Substitutions in a minibinder against an Azospirillaceae nucleotidyltransferase domain

The target is a nucleotidyltransferase domain-containing protein from Azospirillaceae.

Target sequence: MLRPMDARIRPILDELKAGLVELYGDRLDRVILYGSQARGDARPDSDIDVLVVLRGAFDRAAEQRQLARLAVPIELRDRVIISPVLRTVDEIDQHHPFYRNVLRDGMRL

Starting minibinder: MVYVEIPVEFVKDLEGKVKIERTEIDKKGTAYVFFKDEEIIIDAVAILRNNGLGKIKPRVEEDN

Predicted structure:
Amino acid sequence: MLRPMDARIRPILDELKAGLVELYGDRLDRVILYGSQARGDARPDSDIDVLVVLRGAFDRAAEQRQLARLAVPIELRDRVIISPVLRTVDEIDQHHPFYRNVLRDGMRL
Amino acid sequence: MVYVEIPVEFVKDLEGKVKIERTEIDKKGTAYVFFKDEEIIIDAVAILRNNGLGKIKPRVEEDN
């Protein structure tokens, strides 16, 4: 959070965000980059960890397929690992350490 | 071809769901599961994530 993200992944993040906006439209609440990329201590082989927050309910199988259809082509082309976590606003539990850290220290895209 | 690197215990989640070209398993219990094309690996990734596997490494097979 205190360091800039790797400039190499900025175009990847832009493409991912644009795809999520197209896919979800008004249902998209926010996208948060977290983990080593957000902290600025990523290694060249580090995952690109993103939390995708949606408004309302979703069909789990459809969601996983749509995310994979967006992310896998980028992963194959740019030789990166994208690790998306998809949650609804109602699923965010601020008492759980994961969400507390992501919401406090993550980088909103 | 394209492939995923997954723990071997997850290979069963793909069987019968997508067409697998081959599977190679290393000594550490990592399975390298190969698919013919991108559309198949997209389906495979979706299945694996739906079954609880969060970290999946989609890769293009290296020529050598």
């Amino acid at each position: 959070m205190l360091r800039p993200m790797d400039a190499r992944i900025r175009p990847i993040l832009d493409e991912l965000k644009a795809g999520l906006v197209e896919l979800y439209g008004d249902r998209l609440d926010r996208v948060i980059l977290y983990g080593s990329q957000a902290r600025g201590d990523a290694r060249p082989d580090s995952d690109i960890d993103v939390l995708v927050v949606l408004r309302g309910a979703f069909d789990r199988a459809a969601e996983q397929r749509q995310l994979a259809r967006l992310a896998v082509p980028i992963e194959l082309r740019d030789r990166v690992i994208i690790s998306p976590v998809l949650r609804t606003v109602d699923e965010i539990d601020q008492h759980h350490p994961f969400y507390r850290n992501v919401l406090r220290d993550g980088m909103r895209l | 071809m394209v492939y995923v690197e997954i723990p071997v215990e997850f290979v069963k989640d793909l069987e019968g769901k997508v067409k697998i070209e081959r599977t190679e398993i290393d000594k550490k219990g990592t399975a390298y599961v190969f698919f013919k094309d991108e559309e198949i690996i997209i389906d495979a990734v979706a299945i694996l994530r739906n079954n609880g596997l969060g970290k999946i490494k989609p890769r293009v097979e290296e020529d050598n």

Every structure and outcome here is a model's prediction, not a laboratory measurement.

Consider p.Ile56Lys, in a binder loop where isoleucine grazes the target's Glu75 and Ile81. Relative to the starting design, predicted affinity is lowered. Lysine finds no steady partner and the pose shifts, costing binder Lys55, Lys57 and Pro58 their contacts with target Asp47, Ile81 and Val72, respectively. The isoleucine may help position this stretch of chain.

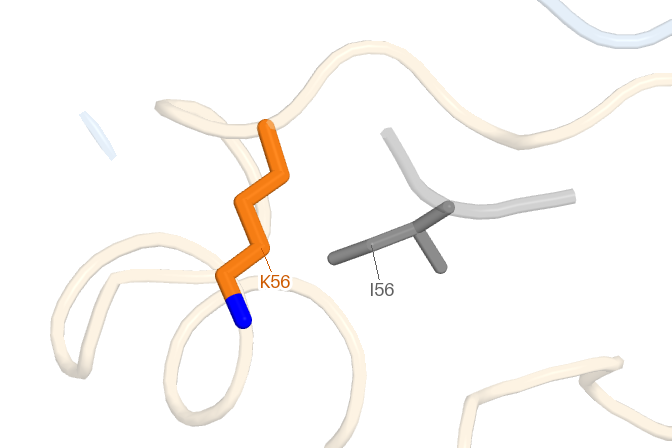
p.Ile56Lys with the old binder laid onto the new pose, old side chain gray and new orange; target residues, blue in other close-ups, are too distant to be drawn. Each close-up shows one of several predicted models, with close polar atoms joined by dashes; the text counts only contacts that most of the models share.

In the same loop, p.Gly54Arg replaces a glycine that brushes target Ser83. What it produces is tighter predicted binding. Arginine reaches lightly along target Ser83, Pro84 and Val85, perhaps using surface that glycine cannot, though such faint contacts explain little. This mutant becomes the working design.

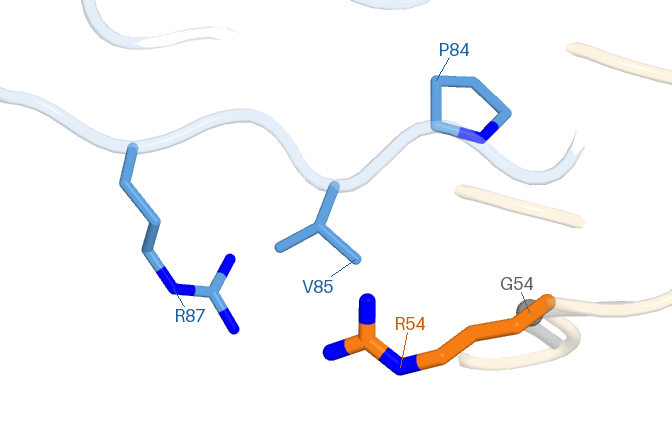
p.Gly54Arg with target Pro84, Val85 and Arg87.

Next door, p.Lys55Ile removes a salt bridge to target Asp47. The prediction is essentially no change in affinity. Isoleucine only skims target Asp47, Ile81 and Ser83, so the charge pair seems dispensable. Lys55 stays.

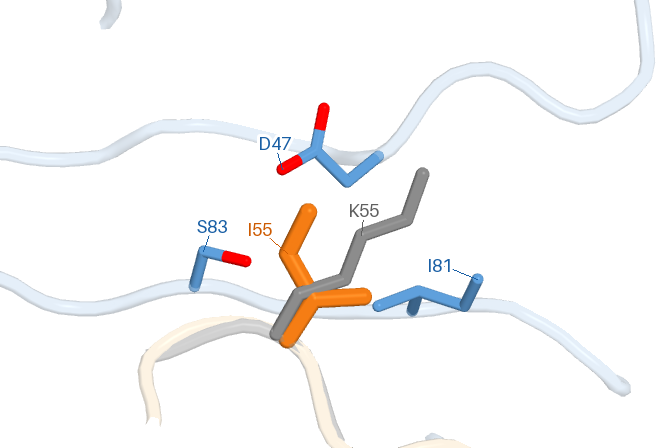
p.Lys55Ile with target Asp47, Ile81 and Ser83.

Through p.Ile56His the binder again gives up the isoleucine near target Glu75 and Ile81, and its predicted affinity falls. Histidine just reaches Glu75, while binder Pro58 leaves target Val72 and binder Glu62 loses its salt bridge to target Arg79. As with lysine, a more polar residue here appears to unsettle the neighboring chain.

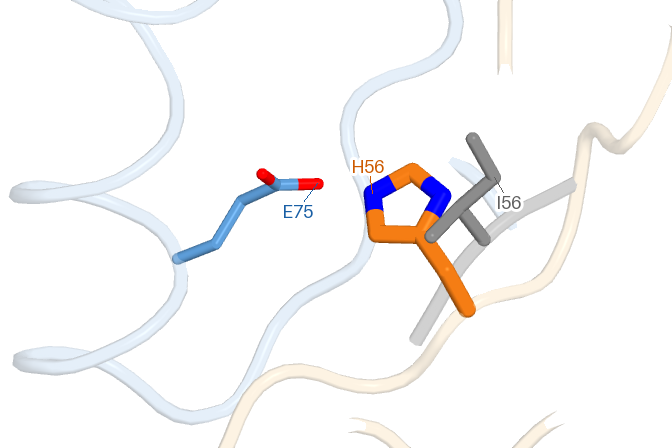
p.Ile56His with target Glu75.

On the binder's second helix, p.Arg49Lys replaces an arginine that hydrogen-bonds to the backbone of target Ile82 and rests on Pro84. It does not appreciably alter predicted binding. Lysine keeps light contact with both and with target Gln64, suggesting that a long side chain can manage without that bond. The working design is unchanged.

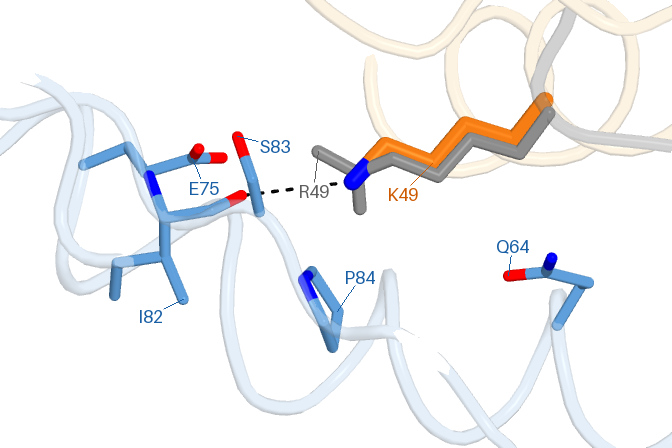
p.Arg49Lys with target Gln64, Glu75, Ile82, Ser83 and Pro84.

Now consider p.Arg49Asn, replacing the same arginine against target Ile82 and Pro84. Computed affinity is lowered. Asparagine merely grazes target Gln64 and is probably too short to reach the strand. A new salt bridge from binder Lys55 to target Asp49 does not compensate.

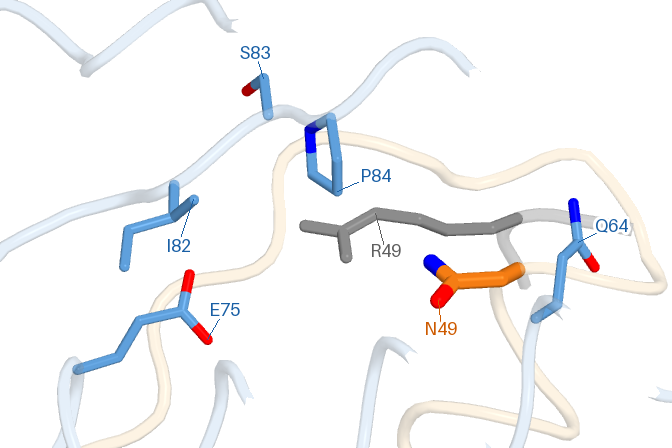
p.Arg49Asn with target Gln64, Glu75, Ile82, Ser83 and Pro84.

Earlier in that helix, p.Glu38Arg reverses the charge of a residue lying on target Pro73 and Leu76. The result is much the same predicted binding. Arginine still leans on Leu76, so the side chain's aliphatic stem may matter more than its charge. Glu38 is retained.

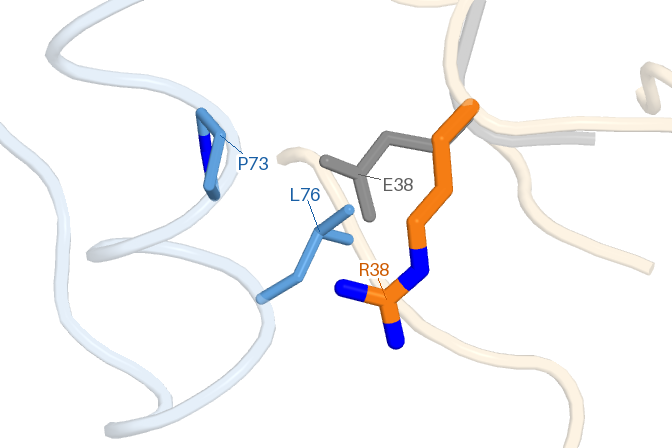
p.Glu38Arg with target Pro73 and Leu76.

The mutant p.Glu38Tyr/p.Ile42Met/p.Val45Met/p.Arg59Phe alters helix residues covering target Ala68, Arg69, Val72, Pro73 and Leu76, plus a strand arginine close to the like-charged target Arg79. The prediction is a large loss of affinity. The model cannot place the binder reliably. Bulkier residues may crowd the meeting helices, but no single substitution can be blamed.

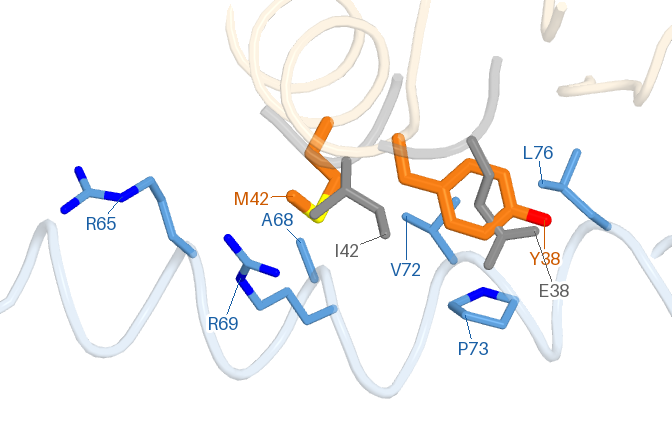
p.Ile42Met and p.Glu38Tyr with target Arg65, Ala68, Arg69, Val72, Pro73 and Leu76.

With p.Asp43Gln the helix gives up a salt bridge to target Arg65, and predicted affinity holds steady. Glutamine makes no lasting contact, so this pair seems to contribute little, as is common for charges near solvent. Asp43 stays.

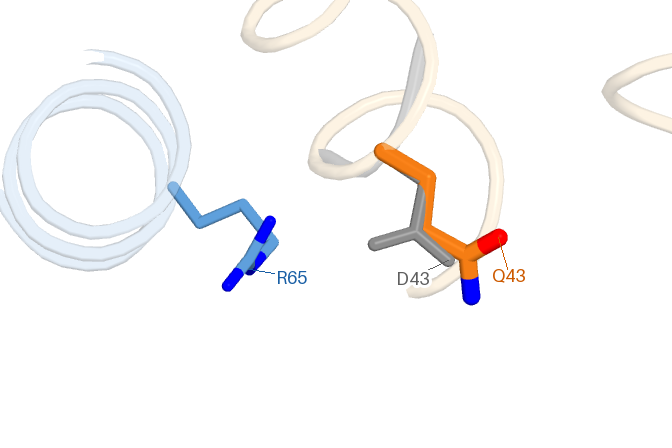
p.Asp43Gln with target Arg65.

In p.Glu39Lys/p.Ile42Leu/p.Lys57Leu/p.Arg59Glu, the outgoing residues are, in order, salt-bridged to target Arg69, nestled against Ala68, Arg69 and Val72, resting on Ile81, and close to Arg79. The combination sharply reduces predicted binding. No dependable pose emerges. A lysine facing Arg69 and a reshaped side chain at 42 are plausible causes, though neither is isolated.

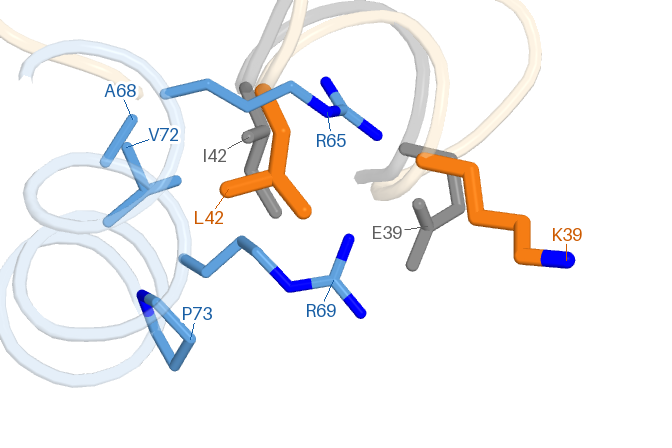
p.Ile42Leu and p.Glu39Lys with target Arg65, Ala68, Arg69, Val72 and Pro73.

Take p.Glu39Phe/p.Arg49Phe/p.Lys57Leu/p.Arg59Ser, replacing the residues at target Arg69, Ile82 and Pro84, Ile81, and Arg79, respectively. Modelled affinity is lowered. Phe39 has no steady partner, but Phe49 covers target Gln64, Ala68 and Pro84, and Leu57 lies along Arg79 to Ile81. Ser59 only grazes target Leu76, which binder Val2 and Val60 abandon. The new packing may come at the expense of that hydrophobic patch.

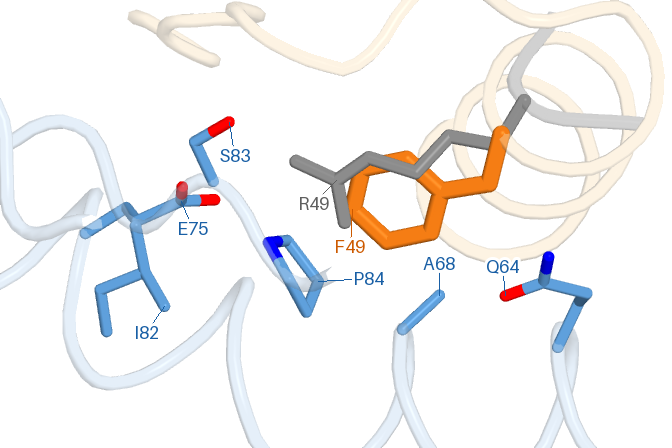
p.Arg49Phe with target Gln64, Ala68, Glu75, Ile82, Ser83 and Pro84.

The mutant p.Ile42Phe/p.Asp43Asn/p.Arg49Ala/p.Lys57Ala changes the residues meeting target Ala68, Arg69 and Val72, the Arg65 charge, and Ile81, Ile82 and Pro84. It yields much weaker predicted binding. Phe42 adds target Pro73 and Ala57 still touches Ile81, but Asn43 and Ala49 scarcely reach the target, and binder Val2 and Glu38 leave Leu76. Added bulk at 42 and lost reach at 49 could both contribute.

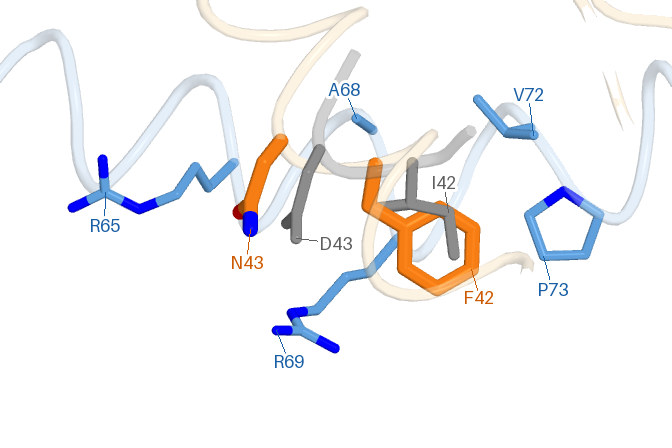
p.Ile42Phe and p.Asp43Asn with target Arg65, Ala68, Arg69, Val72 and Pro73.

In p.Val4Pro/p.Glu38Leu/p.Ile40Thr/p.Arg54Pro, Val4 and Ile40 have no steady target contact, Glu38 lies on target Pro73 and Leu76, and Arg54 skims Ser83 to Val85. The computed outcome is a large loss of affinity. Leu38 keeps only Pro73, Pro54 touches nothing consistently, and binder Glu62 parts from target Arg79. Besides removing the useful arginine, this mutant may strain the fold, since proline suits strands poorly.

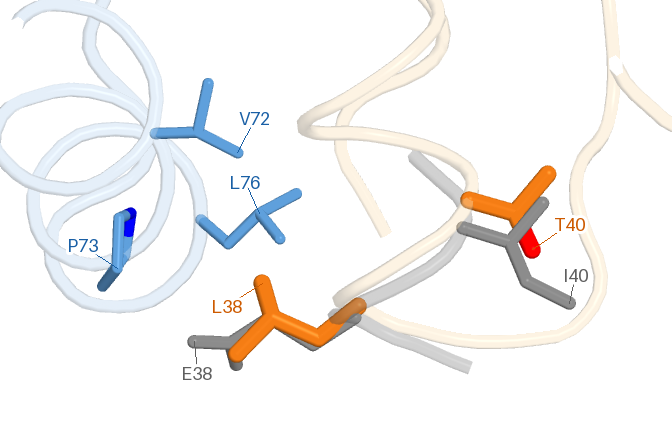
p.Glu38Leu and p.Ile40Thr with target Val72, Pro73 and Leu76.

Next comes p.Phe10Trp/p.Ile41Leu/p.Arg49Gln/p.Asn50Leu. Phe10, in the first helix, has no steady target contact; Ile41 grazes target Val72 and Leu76, Arg49 engages Ile82 and Pro84, and Asn50 meets Ala61 and Gln64. Predicted affinity rises. Trp10 stays off the interface, Leu41 settles onto Val72 and Leu76, Gln49 hydrogen-bonds to Gln64 while keeping Pro84, and Leu50 covers target Arg60 and Ala61. Binder Arg54 gains hydrogen bonds to target Tyr34 and Ser83, although binder Val2, Glu38 and Pro58 shed some packing. A better fit along the helix is the likely reason, and the set enters the working design with the credit undivided.

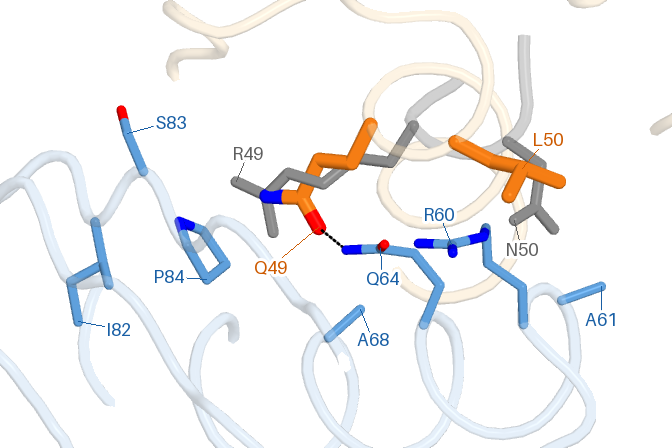
p.Arg49Gln and p.Asn50Leu with target Arg60, Ala61, Gln64, Ala68, Ile82, Ser83 and Pro84.

The mutant p.Glu38Phe/p.Leu50His/p.Arg54His/p.Arg59Trp replaces the residues at target Leu76, at Arg60 and Ala61, and near Arg79, along with the arginine now bonded to target Tyr34, Asp49 and Ser83. It greatly reduces predicted binding. Phe38 and His50 pack against the target and Trp59 brushes it, but His54 trades arginine's polar network for a hydrogen bond to the Pro84 backbone. Binder Leu41 also loses target Leu76, and Ile42 loses Val72. Either the polar or the hydrophobic losses could be responsible.

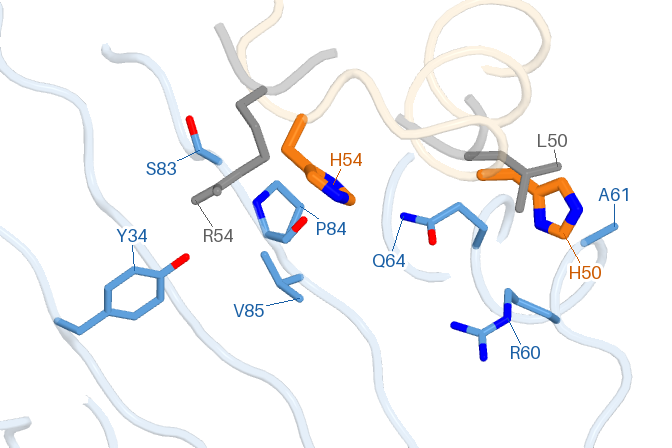
p.Arg54His and p.Leu50His with target Tyr34, Arg60, Ala61, Gln64, Ser83, Pro84 and Val85.

Consider p.Pro58Ala, in the binder's fourth strand, where proline rests on target Glu75. Predicted affinity is raised. Alanine barely reaches Glu75 and target Leu76, but neighboring Arg59 now hydrogen-bonds to the backbone of target Arg79. Removing the proline ring probably lets the strand lie more comfortably. The working design takes Ala58.

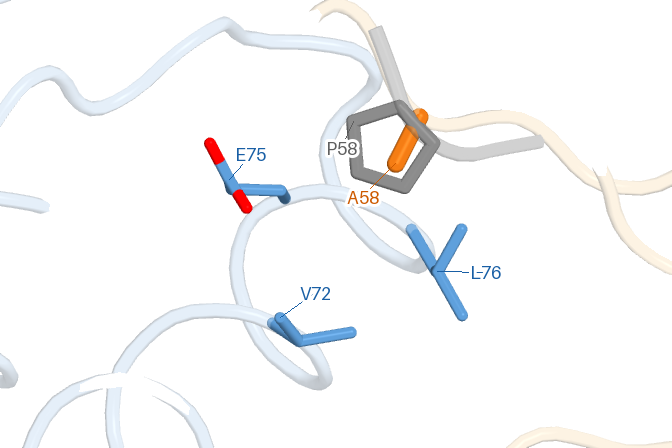
p.Pro58Ala with target Val72, Glu75 and Leu76.

In p.Glu38Leu/p.Lys55Phe/p.Ile56Glu/p.Ala58Arg, Glu38 sits on target Leu76, while the others lightly touch Asp47, Glu75, Leu76, Ile81 and Ser83 between them. What follows is far weaker predicted binding. Arg58 bonds to target Glu75 and the Ile82 backbone, but the other newcomers make little contact and the pose shifts. Binder Arg54 loses target Ser83 and Val85, and Lys57 loses Ile81. This fits the earlier sensitivity of position 56, although bulk at 58 may also contribute.

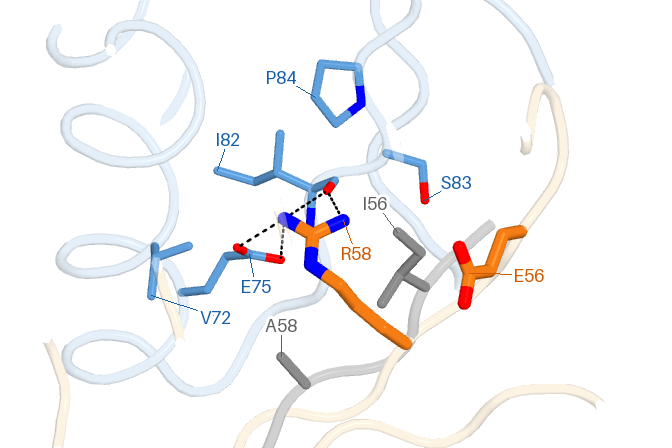
p.Ala58Arg and p.Ile56Glu with target Val72, Glu75, Ile82, Ser83 and Pro84, the old binder laid onto the new pose.

The substitution p.Glu39Asp shortens the acid paired with target Arg69. No real change in affinity is predicted. Aspartate makes no steady contact, so this salt bridge too appears optional. Glu39 stays.

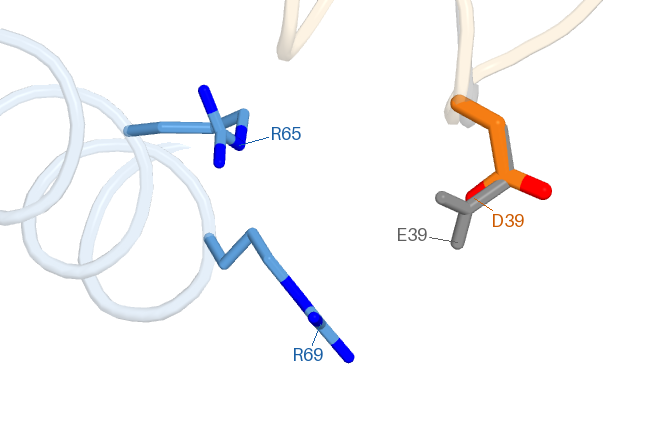
p.Glu39Asp with target Arg65 and Arg69.

Through p.Leu50Met the binder exchanges the leucine on target Arg60 and Ala61, and modelled affinity holds steady. Methionine covers the same residues plus target Gln64, suggesting that either hydrophobic side chain serves. Leu50 is kept.

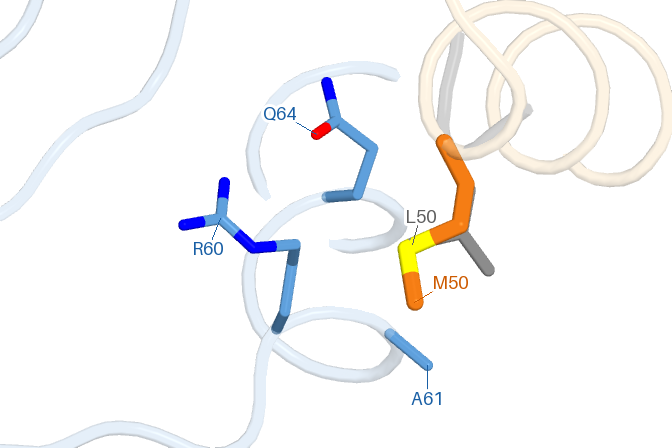
p.Leu50Met with target Arg60, Ala61 and Gln64.

The best design overall carries p.Phe10Trp/p.Ile41Leu/p.Arg49Gln/p.Asn50Leu/p.Gly54Arg/p.Pro58Ala. It is predicted to bind far better than the starting design, with a confidently modelled interface.

Final sequence: MVYVEIPVEWVKDLEGKVKIERTEIDKKGTAYVFFKDEEILIDAVAILQLNGLRKIKARVEEDN

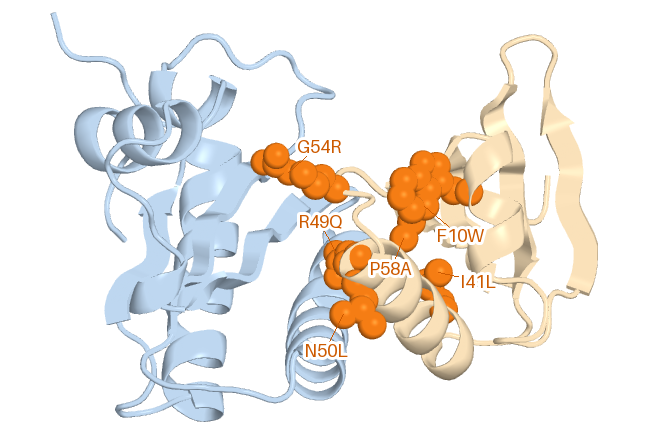
The final complex, target pale blue and binder pale orange, with side chains that differ from the start as orange spheres.

The predictions favor a binder helix that lays medium-sized aliphatic residues, Leu41, Ile42 and Val45, across the target's Ala68, Val72 and Leu76, with leucine or methionine at 50 covering target Arg60 and Ala61. Binder position 49 suits a long polar side chain that reaches target Pro84, and 54 an arginine able to engage target Tyr34, Ser83 and Val85. Beyond it, the model prefers isoleucine at 56 and alanine over proline at 58, with binder Lys57, Arg59 and Val60 meeting target Ile81, Arg79 and Leu76.

The salt bridges from binder positions 39, 43 and 55 each look expendable, and either charge is tolerated at 38. The predictions argue against lysine or histidine at 56 and a short side chain at 49. Replacing Ile42 or Arg54, or enlarging position 58, also looks risky, though that evidence comes only from combined substitutions.